Client: What chemical problem does this site pose?

Consultant: The target is CRP, the cyclic AMP receptor protein, a regulatory protein from Eubacteriales. The site is a hydrophobic patch spanning strands and helices, mixed with both acidic and basic side chains, so a binder must cover the nonpolar surface while accommodating either charge. Every structure and binding outcome here is a model's prediction, not an experimental result.

Client: The target sequence is: MFKDNQIIYRQGEIAKNFYYLKEGRVQVFVNSTDGLEKILAIYKKGEIFGEASFFDGFPRMSSAKTFSDSEIININKSDIMLYFQKEPLLALNFIELLSKKVRMLSNEIDSISFLPAEKRIAQYLLNVSLSNNCSINCTHEDIGKAVGVSRVTVSRTLNKFSQYQWINTKYKKILILNKNALLKFLET

The starting design, a 65-residue helical minibinder, is: MSEKQKEVFFKLLILQLVIDIEFRNNPERAKETFKKLEAYVEIAEKEGYDIYESVYEFIEEFRKQ

The predicted pose of the binder on its target:
């Protein structure tokens, strides 16, 4: 239904639906005051998105766009209310889903607001690797946009981490070699 | 209850909702999604996870369609 790089909803819109991602990938992001996009999440096949503003009735807090050709199922209020009555545990599962998203956002806020640049980069690498193995597909520019530092600072920091044998950098890819070292670095 | 058990329950409930939505608009797409639901139930059973009885009731009713 959606081609790659198409907007699904924009920050500030009233949420009438949430979505199930049947095929493809979806990127959720916000624009900073300086015009940079900050990626909040990437969703894959079988996941839901757009539910937070749908349930609380407030305007969308983020924008969503496709990150590949995608099939997306639109779920409205009457659809979900019928299933809440039929299976009340579904509502608990949505609470758990939202709790996990709040935790992810809290970690991101800590990285931006309270951590030095090097620690924000380390936190980013750990956060992106959570659902996958220790391989991350990204450029140094992508990282800089995500954590609010220059590309030069990112490159310098990743070189240090590579010298410490914590990571290995390759073309548009980063492999985490020592996850515990990155975790310990964040604690100092 | 394990985090994987919770994930199994949630995925099955969401798939049922999705199938019902699709069936109203495009029954052939709903049948495709139903096959995915059946496959996931089979995998979950093999791995020893609990499955709500309402899921089996849904499967029986959908097959009559």
């Amino acid at each position: 239904m959606f081609k790659d790089n198409q907007i699904i909803y924009r920050q500030g819109e009233i949420a009438k639906n949430f979505y199930y991602l049947k095929e493809g990938r979806v990127q959720v992001f916000v624009n900073s005051t300086d015009g940079l996009e900050k990626i909040l999440a990437i969703y894959k096949k079988g996941e839901i998105f757009g539910e937070a503003s749908f349930f609380d009735g407030f305007p969308r807090m983020s924008s969503a766009k496709t990150f590949s050709d995608s099939e997306i199922i639109n779920i409205n209020k009457s659809d979900i209310m019928l299933y809440f009555q039929k299976e009340p545990l579904l509502a608990l599962n949505f609470i758990e889903l939202l709790s996990k998203k709040v935790r992810m956002l809290s970690n991101e806020i800590d990285s931006i607001s309270f951590l030095p640049a090097e620690k924000r980069i380390a936190q980013y690498l750990l956060n992106v690797s959570l659902s996958n193995n220790c391989s991350i597909n990204c450029t140094h520019e992508d990282i800089g946009k995500a954590v609010g530092v220059s590309r030069v600072t990112v490159s310098r920091t990743l070189n240090k981490f590579s010298q410490y044998q914590w990571i290995n950098t390759k073309y548009k890819k980063i492999l985490i070699l020592n996850k515990n070292a990155l975790l310990k670095f964040l604690e100092t | 209850m394990s985090e994987k058990q919770k994930e199994v329950f949630f995925k099955l409930l969401i798939l049922q909702l999705v199938i019902d939505i699709e069936f109203r608009n495009n029954p052939e797409r709903a049948k495709e999604t139903f096959k995915k639901l059946e496959a996931y139930v089979e995998i979950a059973e093999k791995e020893g996870y609990d499955i709500y009885e309402s899921v089996y009731e849904f499967i029986e009713e959908f097959r009559k369609q």

Each step modifies the parent sequence, the best design so far. What does the replacement Gln16Ile, in the binder's first helix, do?

Consultant: It underperforms in silico. Gln16 lies against the target's Tyr83 and makes a backbone-mediated hydrogen bond with it. Isoleucine keeps the packing but loses the bond, and the binder's Ile14 and Ile21 each give up some hydrophobic contact. A branched, nonpolar side chain may seat the helix less well here.

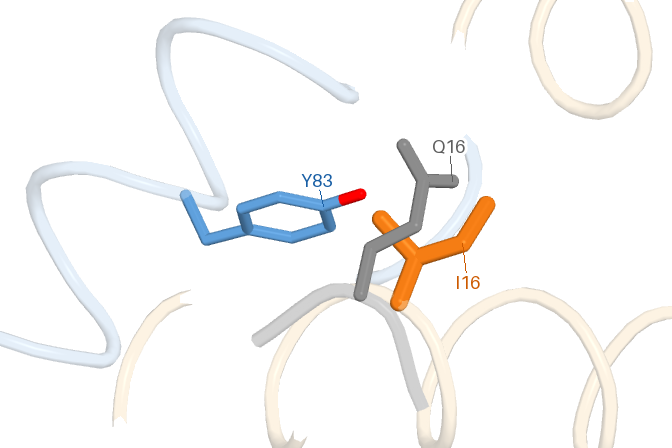
Gln16Ile beside the target's Tyr83, with the old side chain gray, the new one orange and target residues blue. Dashes in these pictures mark polar contacts in a single prediction; some don't hold up in repeat predictions, and the text doesn't count them.

Client: What about Phe10Ile and Leu15Phe in the first helix, with Ser54Thr in the third?

Consultant: That variant is far less likely to bind, by the model, and has no reliable placement. In the parent, Phe10 rests on the target's Leu90, Asn93, Phe94 and Leu97, Leu15 grazes its Tyr20, and Ser54 hydrogen-bonds to its Glu87. Losing the broad ring is a plausible cause, but the three effects cannot be separated.

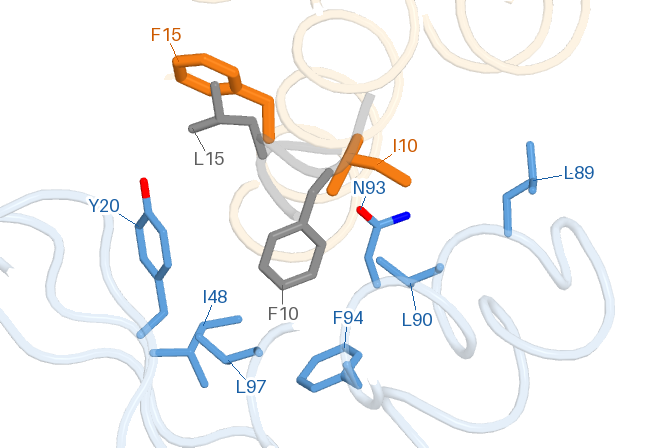
Phe10Ile and Leu15Phe with target residues including Tyr20, Leu90, Asn93 and Phe94.

Client: How does Leu17Trp, midway along the first helix, fare?

Consultant: It underperforms by a wide margin in silico. Leucine fits against the target's Ile75, Asp79 and Tyr83, whereas the tryptophan variant cannot be positioned with confidence. The indole is probably too large for that space.

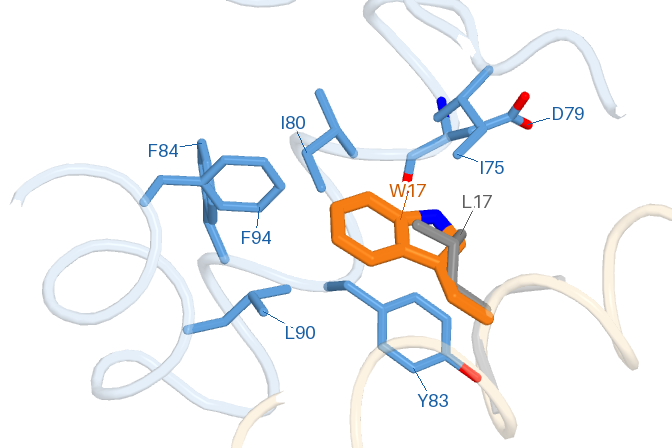
Leu17Trp, overlaid on the parent's pose, among target residues including Ile75, Asp79 and Tyr83.

Client: And Lys36Tyr, in the second helix?

Consultant: The model finds it about as likely to bind as the parent. Lys36 forms a salt bridge with the target's Glu23 but sits near its like-charged Lys45. Tyrosine gives up both and only brushes the target's Tyr20, while the binder's Arg29 and Glu32 pick up polar contacts with the target's Lys22. Gains and losses may cancel, and the parent stays.

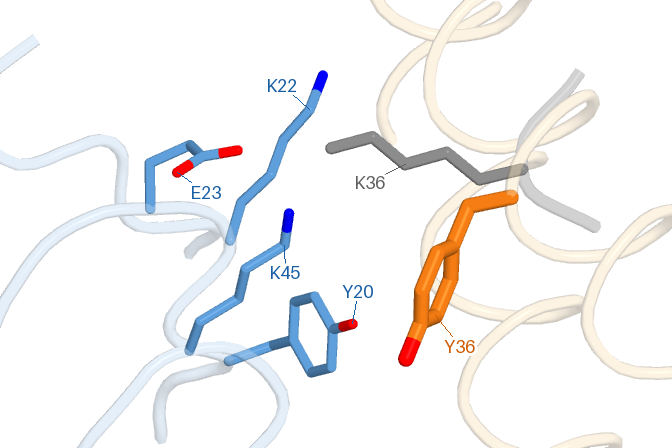
Lys36Tyr near the target's Tyr20, Lys22, Glu23 and Lys45.

Client: Suppose the first helix takes Lys6Tyr and Glu22Gln.

Consultant: The pair falls far short of the parent in silico, leaving no dependable pose. The binder's Lys6 normally pairs with the target's Glu96, and its Glu22 pairs with the target's Lys22 while touching Ile73. Neutral side chains cannot form those salt bridges, which may explain the drop, though neither replacement is tested alone.

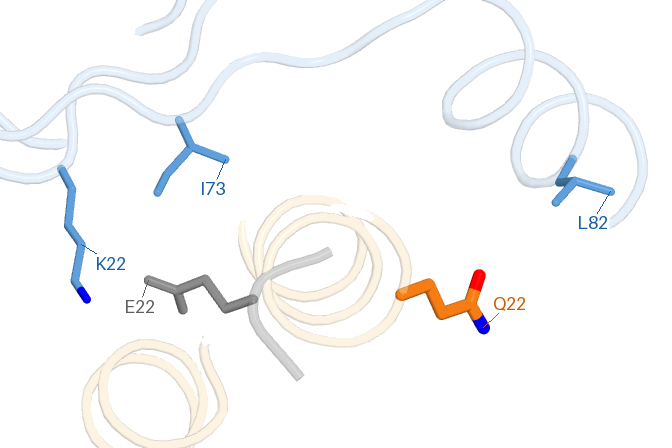
Glu22Gln, overlaid on the parent's pose, near the target's Lys22 and Ile73.

Client: What happens with Tyr52Phe, in the loop before the third helix?

Consultant: It performs on a par with the parent in silico and is not kept. Either ring lies against the target's Leu89, so the hydroxyl seems to add little.

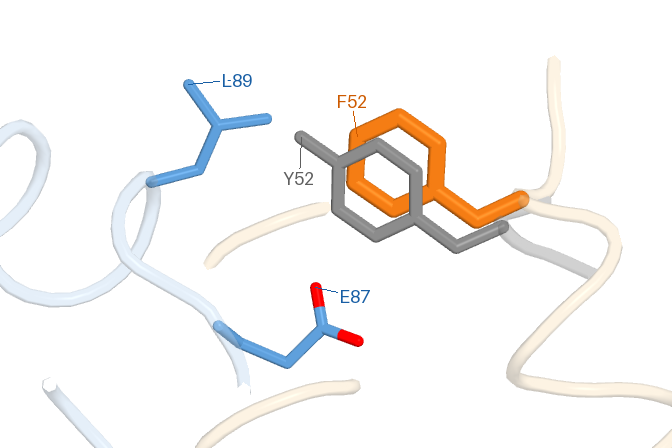
Tyr52Phe beside the target's Glu87 and Leu89.

Client: How about Ile14Tyr, Gln16Trp and Ser54Tyr together?

Consultant: By the model, binding becomes much less likely, and no credible complex emerges. In the parent, Ile14 nestles among the target's Tyr20, Ile48, Leu90 and Phe94, while Gln16 and Ser54 hydrogen-bond to its Tyr83 and Glu87, respectively. Three larger aromatic side chains could crowd the interface, but none can be singled out.

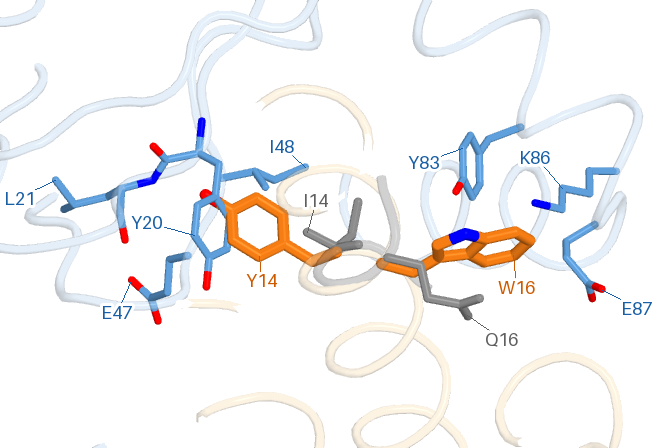
Ile14Tyr and Gln16Trp, overlaid on the parent's pose, with target residues including Tyr20, Ile48 and Tyr83.

Client: And Ile14Trp on its own?

Consultant: This one underperforms in silico. Tryptophan keeps isoleucine's partners and also reaches the target's Phe18, Ile75 and Ile80, so lost contact is not the explanation. A rigid, bulky ring may strain the fit even as it touches more surface.

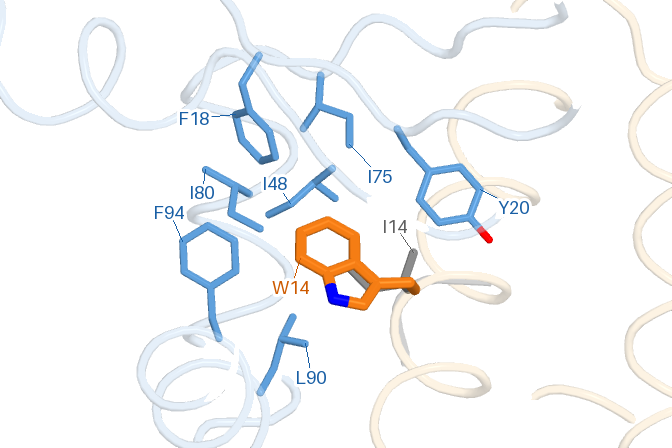
Ile14Trp among the target's Phe18, Tyr20, Ile48, Ile75, Ile80, Leu90 and Phe94.

Client: What comes of Phe10Lys and Val18Arg in the first helix, plus Arg29Glu in the second?

Consultant: The model makes this variant far less likely to bind and cannot settle its position. Phe10 and Val18 both cover nonpolar surface, the valine on the target's Tyr20 and Ile73, while Arg29 only skims its Lys22 and Glu71. Burying charges is costly and a likely culprit, although the charge reversal at 29 could contribute.

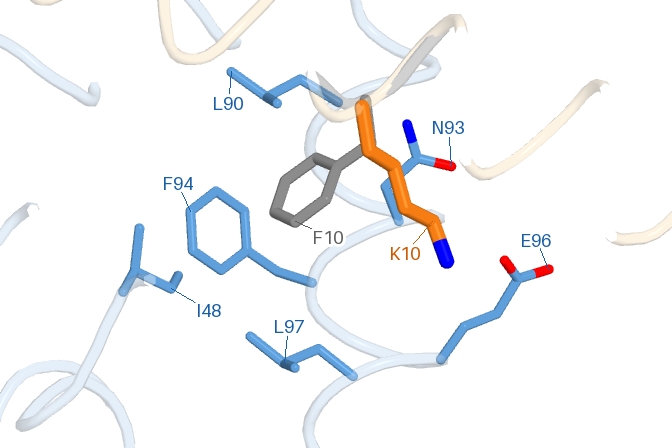
Phe10Lys, overlaid on the parent's pose, near target residues including Ile48, Leu90 and Phe94.

Client: What does Tyr52Arg do in the loop?

Consultant: It outperforms the parent in silico and becomes the new parent sequence. The contacts do not show why: arginine hardly reaches the target's Leu89, where tyrosine packs, and the binder's Ser54 loses its hydrogen bond to the target's Glu87. A positive charge near that glutamate might help, but no salt bridge appears at this step.

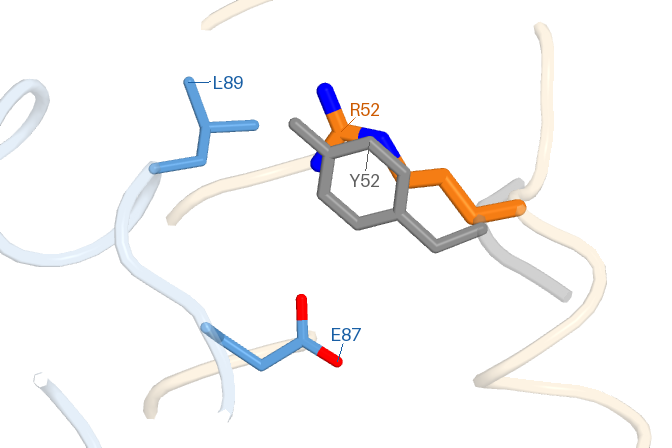
Tyr52Arg near the target's Glu87 and Leu89.

Client: With Arg52 in place, what about Leu13Glu and Val18Gly in the first helix?

Consultant: They underperform heavily in silico, with no trustworthy pose. Leu13 lies on the target's Glu87 and Leu90, so a glutamate would bring like charges together. Glycine removes the side chain covering the target's Tyr20 and Ile73, and tends to destabilize helices. Either could be responsible.

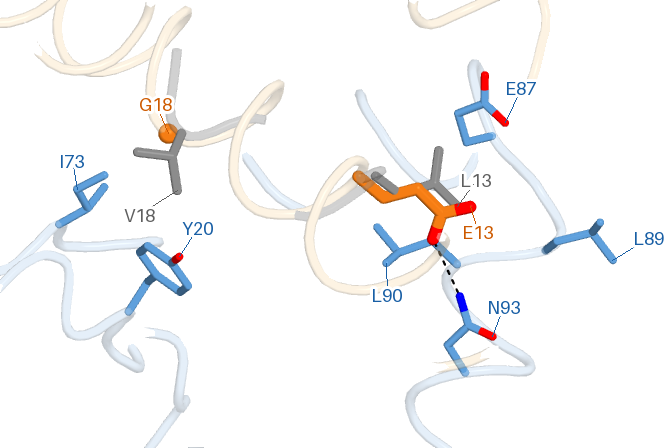
Leu13Glu and Val18Gly with target residues including Tyr20, Ile73, Glu87 and Leu90.

Client: And Phe9Tyr, in the same helix?

Consultant: The modelled likelihood of binding is essentially unchanged, so Phe9 stays. Both rings make only glancing contact with the target's Asn93, and the added hydroxyl finds no evident partner.

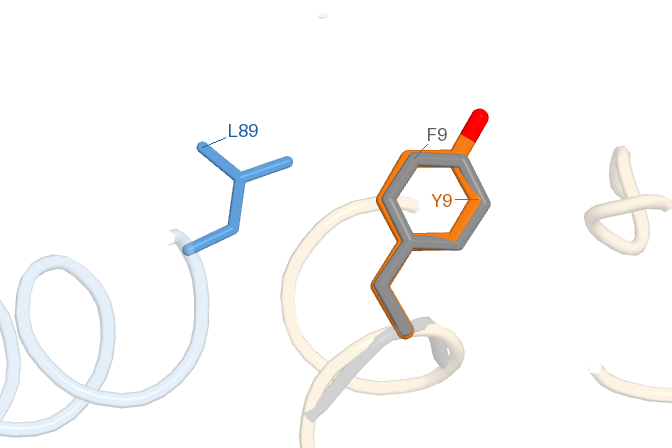
Phe9Tyr near the target's Leu89.

Client: How do Lys6Arg, Ile14Met and Lys36Arg fare as a set?

Consultant: The set is more likely to bind, by the model, and all three enter the parent sequence. Arg6 keeps the salt bridge to the target's Glu96 and now packs against it too. Met14 stays on the target's Tyr20 and Phe94 but lets go of Ile48. Arg36 keeps the bridge to the target's Glu23 and adds a hydrogen bond to its Lys22 backbone, though it sits near its Lys45. Arginine's broad charged group and methionine's flexibility could each help, but the credit belongs to the set.

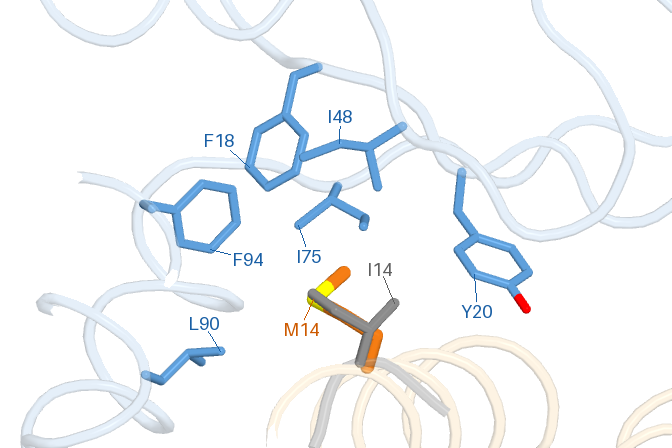
Ile14Met among target residues including Tyr20, Ile48 and Phe94.

Client: What about Glu45Gln, in the binder's second helix?

Consultant: It roughly matches the parent in silico and is not adopted. Neither side chain makes lasting contact with the target, which fits the outcome, although the binder's Arg29 now leans on the target's Glu71.

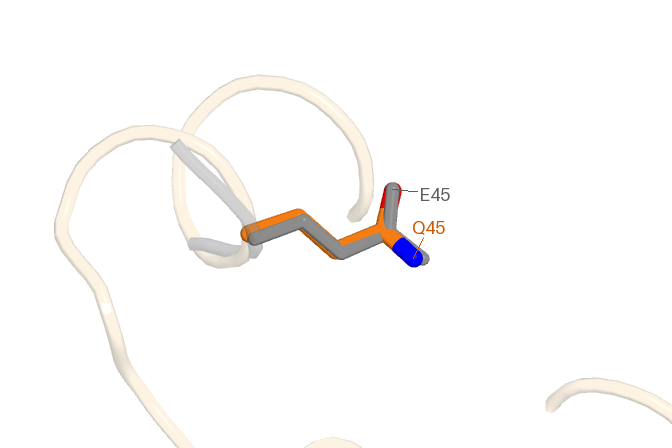
Glu45Gln, with no target residue close enough to be drawn.

Client: And Gln16Asn with Lys31Arg, in the second helix?

Consultant: The variant is about as likely to bind, by the model, so the parent stands. The shorter amide preserves both the packing and the hydrogen bond with the target's Tyr83, and position 31 has no stable target contact either way. Elsewhere, the binder's Ser54 regains its bond to the target's Glu87, while its Glu32 loses a salt bridge to the target's Lys22.

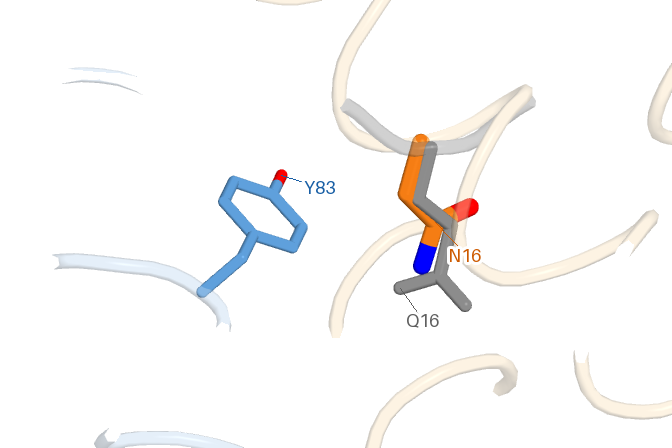
Gln16Asn beside the target's Tyr83.

Client: What if Gln16Asn comes with Glu53Pro, at the start of the third helix?

Consultant: That combination outperforms the parent in silico, and both replacements are kept. Asn16 again holds the target's Tyr83, and neither residue at 53 steadily touches the target. The binder's Phe9, however, now packs against the target's Glu87, Leu90 and Asn93. Proline often suits a helix start and may stiffen the binder. The previous step points toward it as the difference, but it is never tested alone.

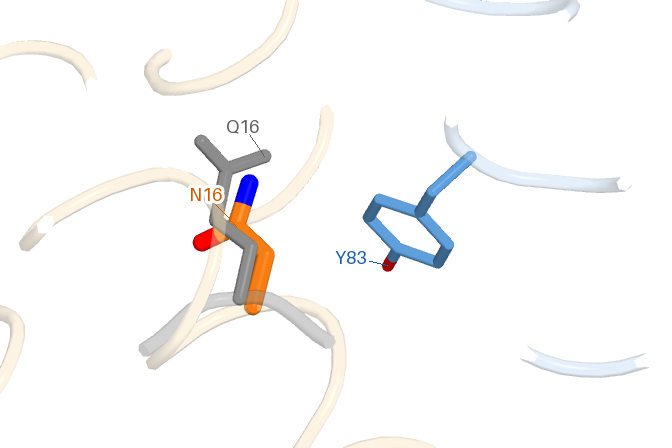
Gln16Asn next to the target's Tyr83.

Client: Which design is best overall?

Consultant: This one, with Lys6Arg, Ile14Met, Gln16Asn, Lys36Arg, Tyr52Arg and Glu53Pro. It far outperforms the starting design in silico, and its predicted interface is confident. Here Arg52 does form a salt bridge with the target's Glu87.

Its sequence is: MSEKQREVFFKLLMLNLVIDIEFRNNPERAKETFKRLEAYVEIAEKEGYDIRPSVYEFIEEFRKQ

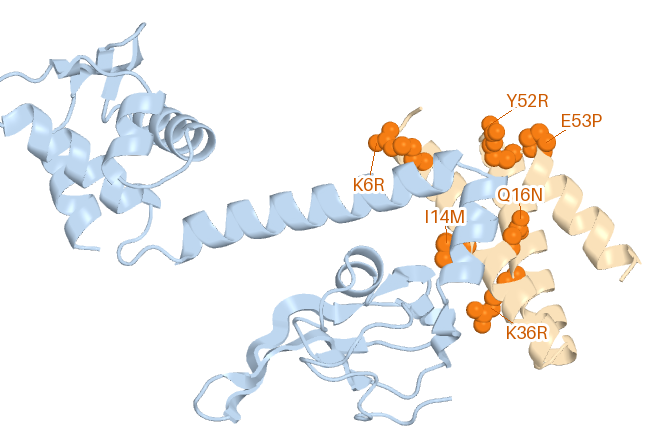
The final complex, with the target pale blue, the binder pale orange and side chains that differ from the start as orange spheres.

Client: So what does this target want from a binder?

Consultant: The predictions favor a first helix with a well-fitted hydrophobic face. Phe9 and Phe10 cover the target's Leu90 and Asn93, and Leu13, Met14, Leu17, Val18 and Ile21 extend that cover across its Tyr20, Ile73, Ile75, Tyr83 and Phe94. Binder position 16 suits an amide, which joins Asp20 in hydrogen-bonding to the target's Tyr83.

Around that core, they favor complementary charges: binder arginines at 6, 24, 29, 36 and 52 meet the target's Glu96, Asp79, Glu71, Glu23 and Glu87, and binder glutamates at 3 and 22 meet its Lys100 and Lys22. Not all of these pairs need be essential, as tyrosine at 36 suggests.

They disfavor tryptophan at binder positions 14 and 17 and isoleucine at 16. On weaker evidence from combined replacements, they also argue against shrinking or charging the hydrophobic face, or removing the charges at 6 and 22 together.